Substitutions in a minibinder against an actinomycete HAD superfamily hydrolase

The starting design is a 64-residue minibinder that lays three helices and a long, aspartate-rich loop against its target, a putative hydrolase of the HAD superfamily from Actinomycetes. All structures here are predicted, and every verdict on binding is computed from them rather than measured.

Target sequence: MLALFDLDNTLVDRSAAMRRWAQMLARHEGLPESAVEAIVDADGEGEMPRREFLAVVQALPGVRMSLKELQDWYMANYASCYLPDANSIQALTLLRDARWRIGVVTNGSKARTVEKLARVGLEPLIDALCVAEEFGIRKPDRRIFVEIARRCGVALDGWMIGDAPVEDICGAVRAGLRTAWVRRGRRWNEHLCRPDLEVDSVLEAAIAIVRPARAAPDRHRLQ

Starting binder: MIKITEEQREKFQGFLDAAANGESLESYANGDGDIDDDDDDDNSSATSEKRVKILERVLKRLLQ

Co-folded model of the target and the binder:
Amino acid sequence: MLALFDLDNTLVDRSAAMRRWAQMLARHEGLPESAVEAIVDADGEGEMPRREFLAVVQALPGVRMSLKELQDWYMANYASCYLPDANSIQALTLLRDARWRIGVVTNGSKARTVEKLARVGLEPLIDALCVAEEFGIRKPDRRIFVEIARRCGVALDGWMIGDAPVEDICGAVRAGLRTAWVRRGRRWNEHLCRPDLEVDSVLEAAIAIVRPARAAPDRHRLQ
Amino acid sequence: MIKITEEQREKFQGFLDAAANGESLESYANGDGDIDDDDDDDNSSATSEKRVKILERVLKRLLQ
């Protein structure tokens, strides 16, 4: 069986890491605490592309680094802001013990993804990684889900666990996977395809996945 | 609290205008930027509307 995971805000807490990075920058530049919130706002939960995010941050009052210096400083420091997450380690360990193949599929960069996985201790727990930057195809395109299944050495049959409603959940539904959505305090948009599970952690998803519902053909037929 | 000058306010208005027109924000930064287009590993698909909303929130915070 195949279990696919998104990385950011699924296996690692990108939102917390960005806030830590903003705090580190504010301290480094001598900025007031209100600058932390401005930096977090500029990121837009990753909706602002990094080059443009850093341009906006560079223009904030009190920032002395040039754009080049800030870009270098970001690359030197961002990974240290990611901390191991016990829920992620436990989730992947549970699935591995149950003989599941584990893939990570992300629209991010190869270098940053590899560094994050190593830093948070997840690298030895995954079977394969597919990064859109390297592969040339992004979620929600079905082809990236096909590729990560191929790299895991199994059929495209199992689960996708992720936080992004369109890229992860709707993409995986269209690829024929069952889906677990990590809510992160949000409500599902009823205008989108529905996930099979809504969870508050990847551990909750892993527990539900390894404890399949009893086979009940009559229940399925009564639909 | 961050104090903002009129020049800084105009710079952020420039960011808003560029975002609304689907243009790059890099020309408004101080210094040479040559970072690769190796973006963050999030599923960012910034549209003009999303970038405008983000920048409006930043500017509002700077003006409070």
């Amino acid at each position: 069986m195949l279990a696919l995971f998104d990385l950011d805000n699924t296996l690692v807490d990108r939102s917390a890491a960005m806030r830590r990075w903003a705090q580190m920058l504010a301290r480094h530049e001598g900025l007031p605490e209100s600058a932390v919130e401005a930096i977090v706002d500029a990121d837009g939960e990753g909706e602002m592309p990094r080059r443009e995010f850093l341009a906006v941050v560079q223009a904030l009052p009190g920032v002395r680094m040039s754009l080049k210096e800030l870009q270098d400083w970001y690359m030197a420091n961002y990974a240290s802001c990611y901390l191991p997450d016990a829920n992620s380690i436990q989730a992947l360990t549970l699935l591995r013990d149950a003989r599941w193949r584990i893939g990570v599929v992300t629209n991010g960069s190869k270098a940053r993804t590899v560094e994050k996985l190593a830093r948070v201790g997840l690298e030895p727990l995954i079977d394969a990684l597919c990064v859109a930057e390297e592969f040339g195809i992004r979620k929600p395109d079905r082809r990236i889900f096909v590729e990560i299944a191929r790299r895991c050495g199994v059929a495209l049959d199992g689960w996708m666990i992720g936080d992004a409603p369109v890229e992860d959940i709707c993409g995986a539904v269209r690829a024929g996977l069952r889906t677990a959505w990590v809510r992160r305090g949000r409500r599902w948009n009823e205008h989108l395809c529905r996930p099979d599970l809504e969870v508050d952690s990847v551990l909750e998803a892993a527990i539900a996945i390894v404890r399949p519902a009893r086979a009940a053909p009559d229940r399925h037929r009564l639909q | 609290m961050i104090k903002i000058t009129e020049e800084q306010r105009e710079k952020f208005q420039g960011f808003l205008d560029a975002a609304a027109n689907g243009e790059s924000l890099e020309s408004y930064a101080n210094g040479d930027g040559d970072i690769d287009d190796d973006d963050d590993d999030d599923n960012s698909s910034a549209t003009s509307e999303k970038r405008v909303k983000i920048l409006e929130r930043v500017l509002k915070r700077l003006l409070q």

Binder F12 and F15 in helix 1, with L55 and L62 in helix 3, cover a hydrophobic patch formed by target V56, A59 and L60. Helix 2 lies beside target R51 and E52, and the acidic loop runs past target K68, Q71 and R50. Each step below modifies the template, meaning the best design so far.

The first step combines Q8V, K11Y and D40E, and is computed to be unfavorable. In helix 1, V8 only grazes target P61, where glutamine rested, while Y11 keeps the contact with target A59. Loop residue E40 gains salt bridges to target R112 and K116 and a hydrogen bond to Y82, but binder A46 leaves target P49. New salt bridges evidently do not guarantee a net gain.

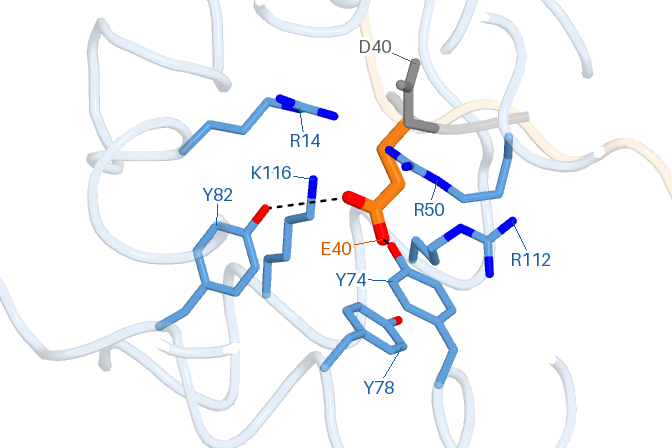
D40E, with the old side chain in gray, the new one in orange and target residues, including Y82, R112 and K116, in blue. These views use one predicted model apiece and draw its polar contacts as dashes; the text goes by what most predictions agree on, which may be fewer bonds.

With E26V in helix 2, the modelled interface improves. Glutamate formed a salt bridge with target R51, whereas valine lies against both R51 and its neighbor E52. Plausibly, a small nonpolar group suits this spot better than an acid so near target E52. The gain comes despite binder I35 losing its backbone hydrogen bond to target R51 and binder K50 parting from target E47. This design becomes the template.

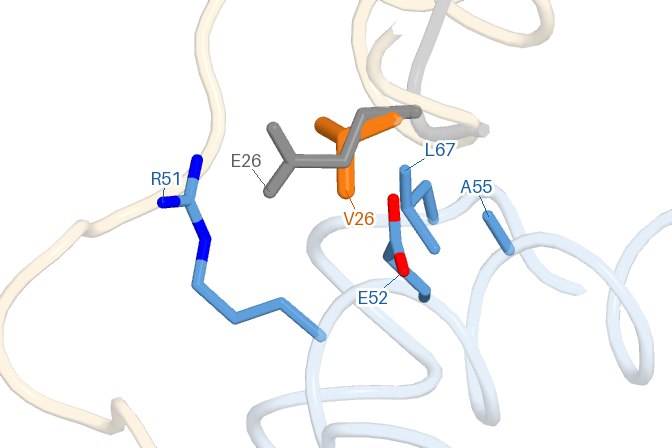
E26V beside target R51, E52, A55 and L67.

D32I, I54W and L55H together are computed to be strongly unfavorable. Loop residue D32 had no stable partner, but in helix 3, I54 fitted against target A42, G44, E47 and M48, and L55 against target M48 and V56. The variant cannot be placed reliably, so its contacts are unknown. Added bulk and polarity on this close-fitting face are a likely cause.

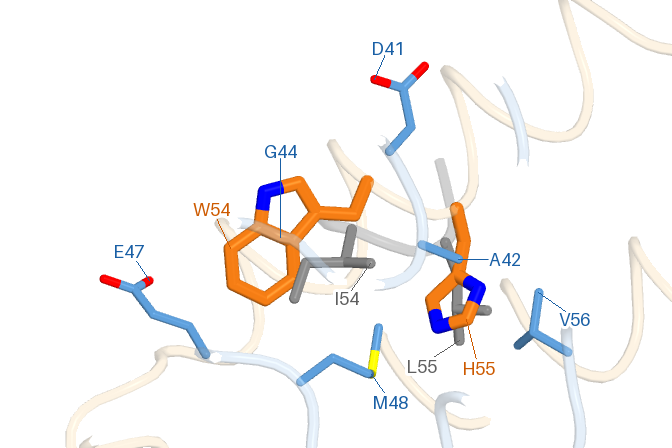
I54W and L55H, shown with target A42, G44, E47, M48 and V56.

The loop substitution D42E leaves the modelled interface about level and is not kept. Aspartate made a backbone hydrogen bond to target R138. The longer glutamate brings its charge near target D8 and D163, with no evident net benefit or penalty.

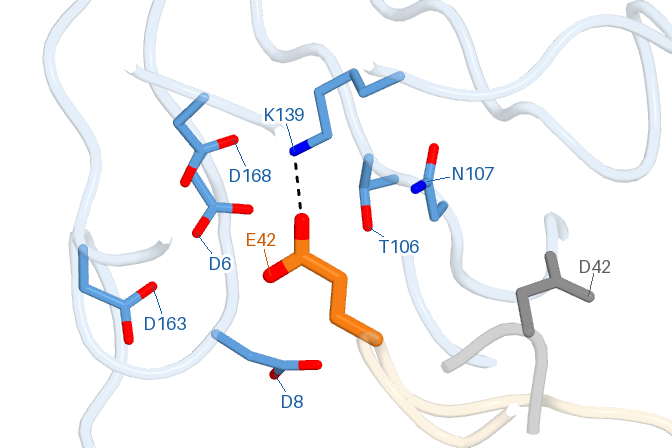
D42E among target D6, D8, K139 and D163, with the old binder laid onto the new pose.

Under V26W, A29I and D37L, the modelled interface deteriorates. W26 stays on target R51 but trades E52 for L67, and I29 settles against target A55 and L67. L37 gives up a salt bridge with target R51 to touch target L54, Q71 and M75, while binder L25 loses target M48. The added hydrophobic contact apparently fails to repay these losses.

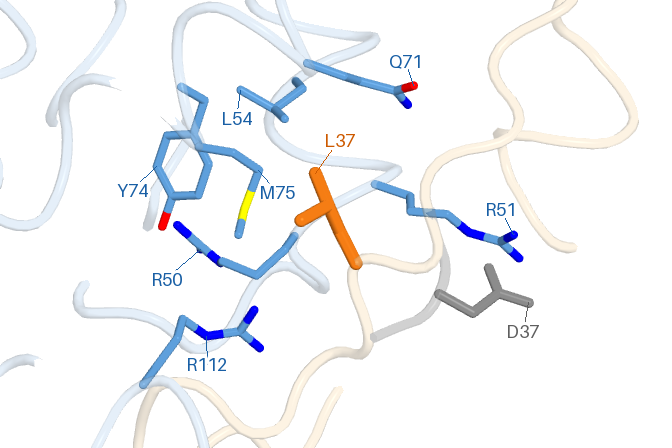
D37L with target R51, L54, Q71 and M75, the old binder superposed on the new pose.

Combining I2L, D32N and R57K is computed to be neutral, so the template stands. Near the binder's N terminus, L2 lets go of target P32 and P61, while N32 merely brushes target L67. In helix 3, K57 preserves arginine's salt bridge to target D41, as its charge would suggest.

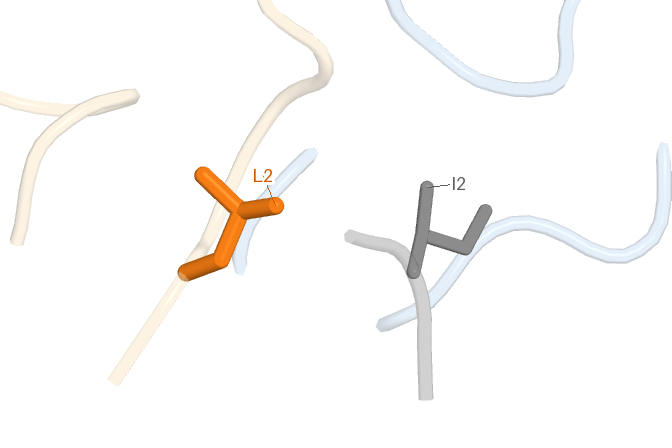
I2L, with the old binder laid onto the new pose and no target residue near enough to draw.

E23S, N43D and R57V bring no appreciable change to the modelled interface and are set aside. Binder position 23 remains at the fringe of target E52, and position 43 goes from glancing contacts to resting on target N107. V57 still touches target D41 without the salt bridge, which suggests that this charge pair is dispensable, unless the other substitutions compensate.

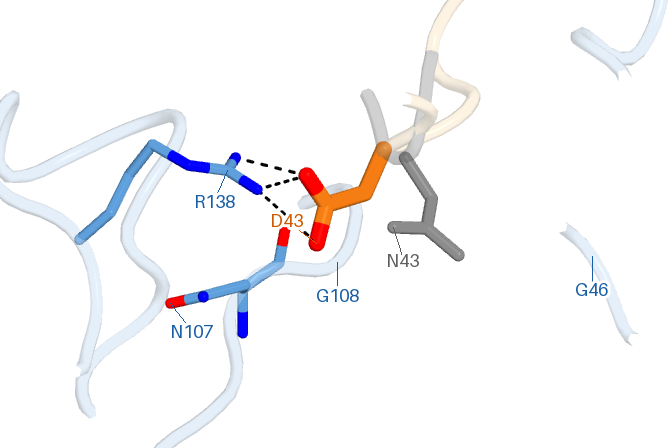
N43D near target G46, N107, G108 and R138.

On its own, I2L is computed to be neutral. Leucine keeps isoleucine's contacts with target P32 and P61 and adds A35. Either aliphatic side chain seems adequate at this edge, and the template retains isoleucine.

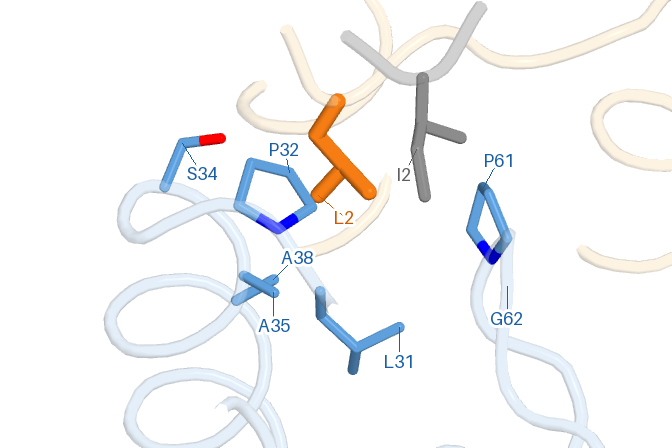
I2L alongside target P32, S34, A35 and P61.

V58W, in helix 3, is computed to be unfavorable. Valine sat against target D41 and A42, while tryptophan spreads across target A38, A42, V56 and L60. Binder F12 meanwhile loses its hold on target V56 and L60, so the large ring probably displaces a neighbor that already covered this patch.

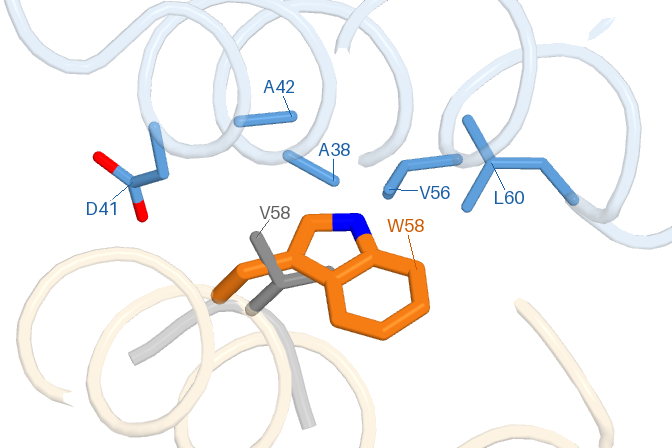
V58W with target A38, D41, A42, V56 and L60.

When D32L, D41Y and R61Y are introduced, the modelled interface deteriorates. In the binder loop, L32 finds target L67, and Y41 is as loosely engaged as the aspartate was. In helix 3, Y61 lies on target S34, A35 and A38 but cannot reproduce arginine's salt bridge to target D41. That loss may matter, although the whole pose also shifts and no single cause is isolated.

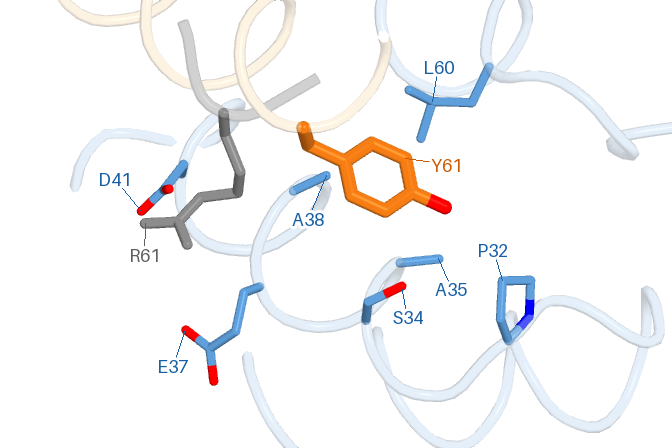
R61Y beside target S34, A35, E37, A38 and D41.

The single substitution I54N is computed to be unfavorable. Isoleucine nestled against target A42, G44, E47 and M48, and asparagine only skims them. Binder F12 also slips off target V56. The site appears to want a nonpolar side chain that fills it, even with acidic residues around the rim.

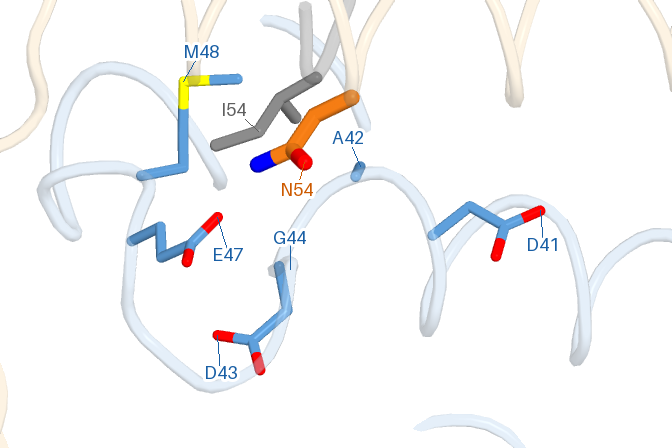
I54N among target A42, G44, E47 and M48.

With D38L, D42E and S44A in the loop, the modelled interface improves. Where D38 hardly reached target R50, leucine lies against target R50, R51, Q71 and M75, whose long side chains offer nonpolar surface. Binder E42 keeps the backbone hydrogen bond to target R138 and adds hydrogen bonds to target T106 and the N107 backbone, plus a salt bridge to K139. These may offset the nearby target acids D6, D8 and D163.

Binder A44 forms a backbone hydrogen bond with target G46, where serine only grazed target P49. Since D42E alone was neutral, the gain seems to need one or both of its companions, perhaps to reseat the loop. All three join V26 in the template.

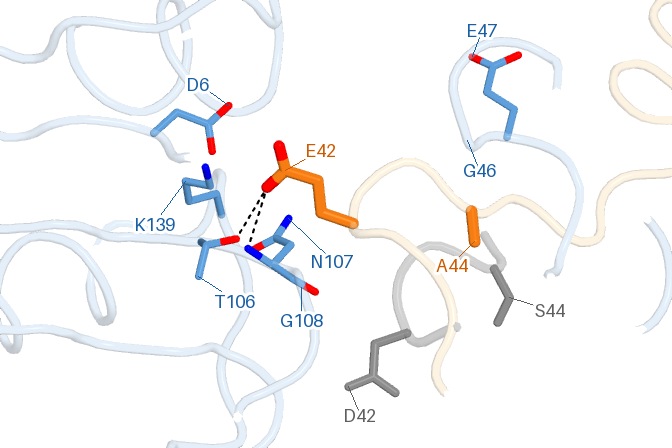
D42E and S44A with target G46, T106, N107 and K139, the old binder overlaid on the new pose.

D40F, S45W and K50R are computed to be unfavorable as a set. F40 abandons target P49 and the R50 backbone for target A132 and E133. W45 exchanges a backbone hydrogen bond with target E47 for contact with target R138, and the new arginine touches target E47 without lysine's salt bridge. Binder D36 also loses its links to target R51, K68 and Q71, suggesting that the aromatics disturb the loop's polar network.

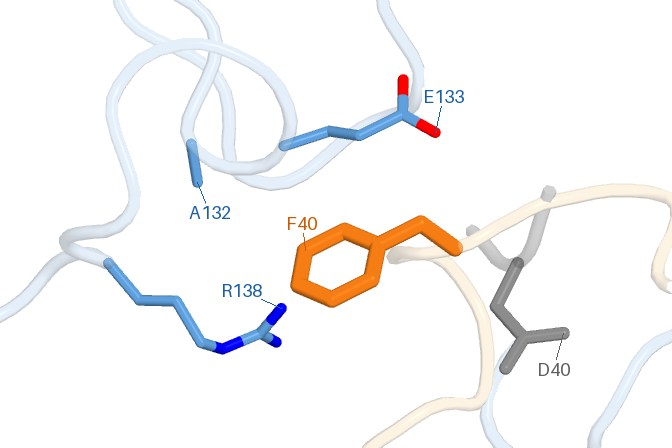
D40F near target A132, E133 and R138, with the old binder laid onto the new pose.

Applied to the current template, I2L leaves the modelled interface essentially unchanged. Leucine retains target A35 and the backbone hydrogen bond to target S34, but leans on target P32 instead of S34 and P61. Isoleucine stays.

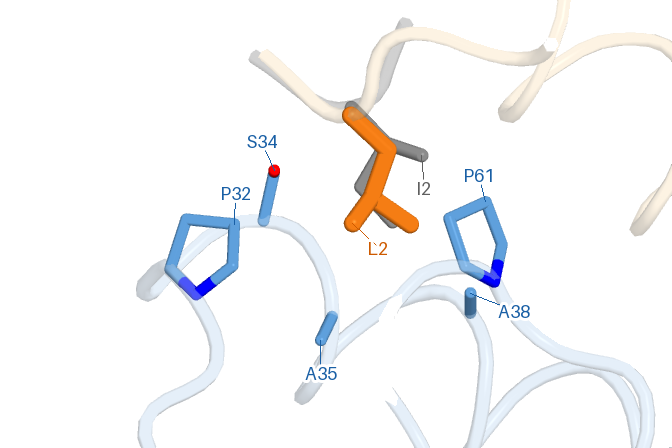
I2L with target P32, S34, A35, A38 and P61.

After D39K, D41L and L55F, the modelled interface deteriorates sharply. K39 loses aspartate's hydrogen bonds to target S109 and R112. Binder D41 had formed salt bridges with target R14, R50 and R112, which leucine cannot make, and F55 keeps target V56 but loses M48. Removing negative charge from an arginine cluster is a plausible cause, though the helix substitution may contribute.

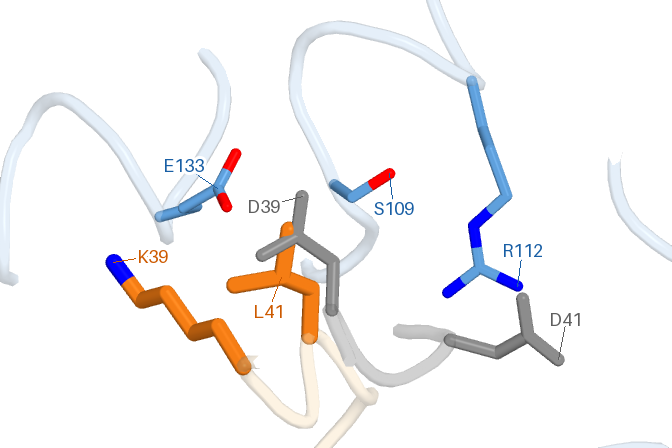
D41L and D39K near target S109, R112 and E133, the old binder superposed on the new pose.

The combination of F15V, N30R and D40S is computed to be strongly unfavorable. V15 scarcely reaches target V56 and A59, which phenylalanine covered, and S40 loses target P49 and the hydrogen bond to the R50 backbone. Binder I2 also leaves target S34 and A35. Where N30 simply rested on target L67, R30 makes backbone-mediated hydrogen bonds with target Q58, R64 and L67, apparently too little to compensate.

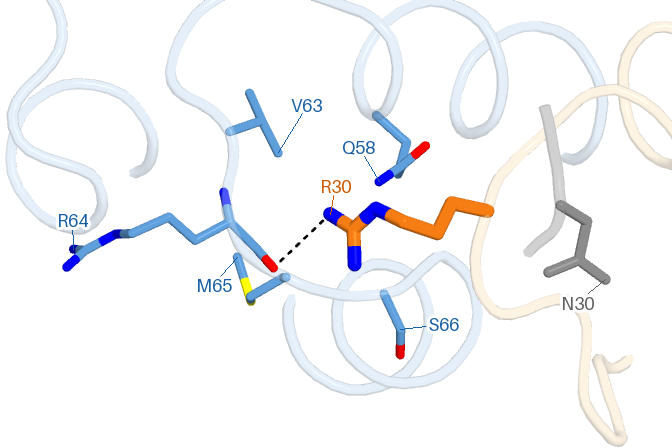
N30R beside target Q58, R64, M65 and S66, with the old binder laid onto the new pose.

The best design overall carries E26V, D38L, D42E and S44A. Its interface is confidently predicted and is computed to be far more favorable than the starting one.

Final binder: MIKITEEQREKFQGFLDAAANGESLVSYANGDGDIDDLDDDENASATSEKRVKILERVLKRLLQ

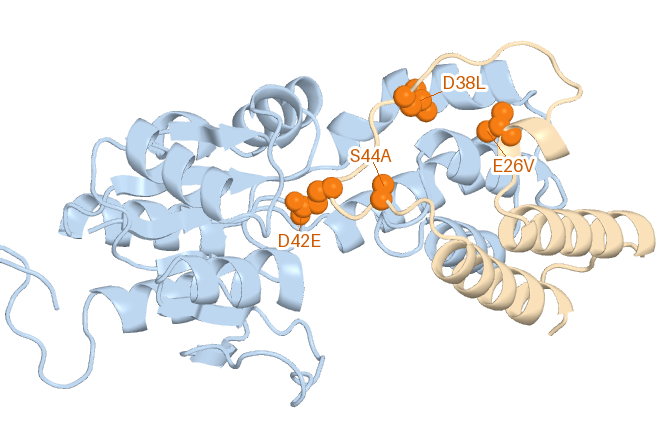
The final complex, with the target pale blue, the binder pale orange and the side chains changed by E26V, D38L, D42E and S44A as orange spheres.

On the helices, the predictions favor closely fitted hydrophobic side chains: binder F12, F15, L55 and L62 over target V56, A59 and L60, I54 beside target M48, V58 on target A42, and V26 against target R51 and E52. Single substitutions support the choices at binder positions 26, 54 and 58, while the rest are inferred from contacts and combined steps. Positions 2 and 57 appear tolerant of the replacements tried.

In the loop, the predictions favor leucine at binder position 38 against target M75, aspartates at 39 and 40 for hydrogen bonding, aspartate at 41 facing target R14, R50 and R112, and glutamate at 42 reaching target K139. Small residues at 44 and 45 accompany backbone pairing with target G46 and E47. The models argue against a polar residue at binder position 54, tryptophan at 58, and trading the loop's engaged acids for hydrophobic or basic side chains.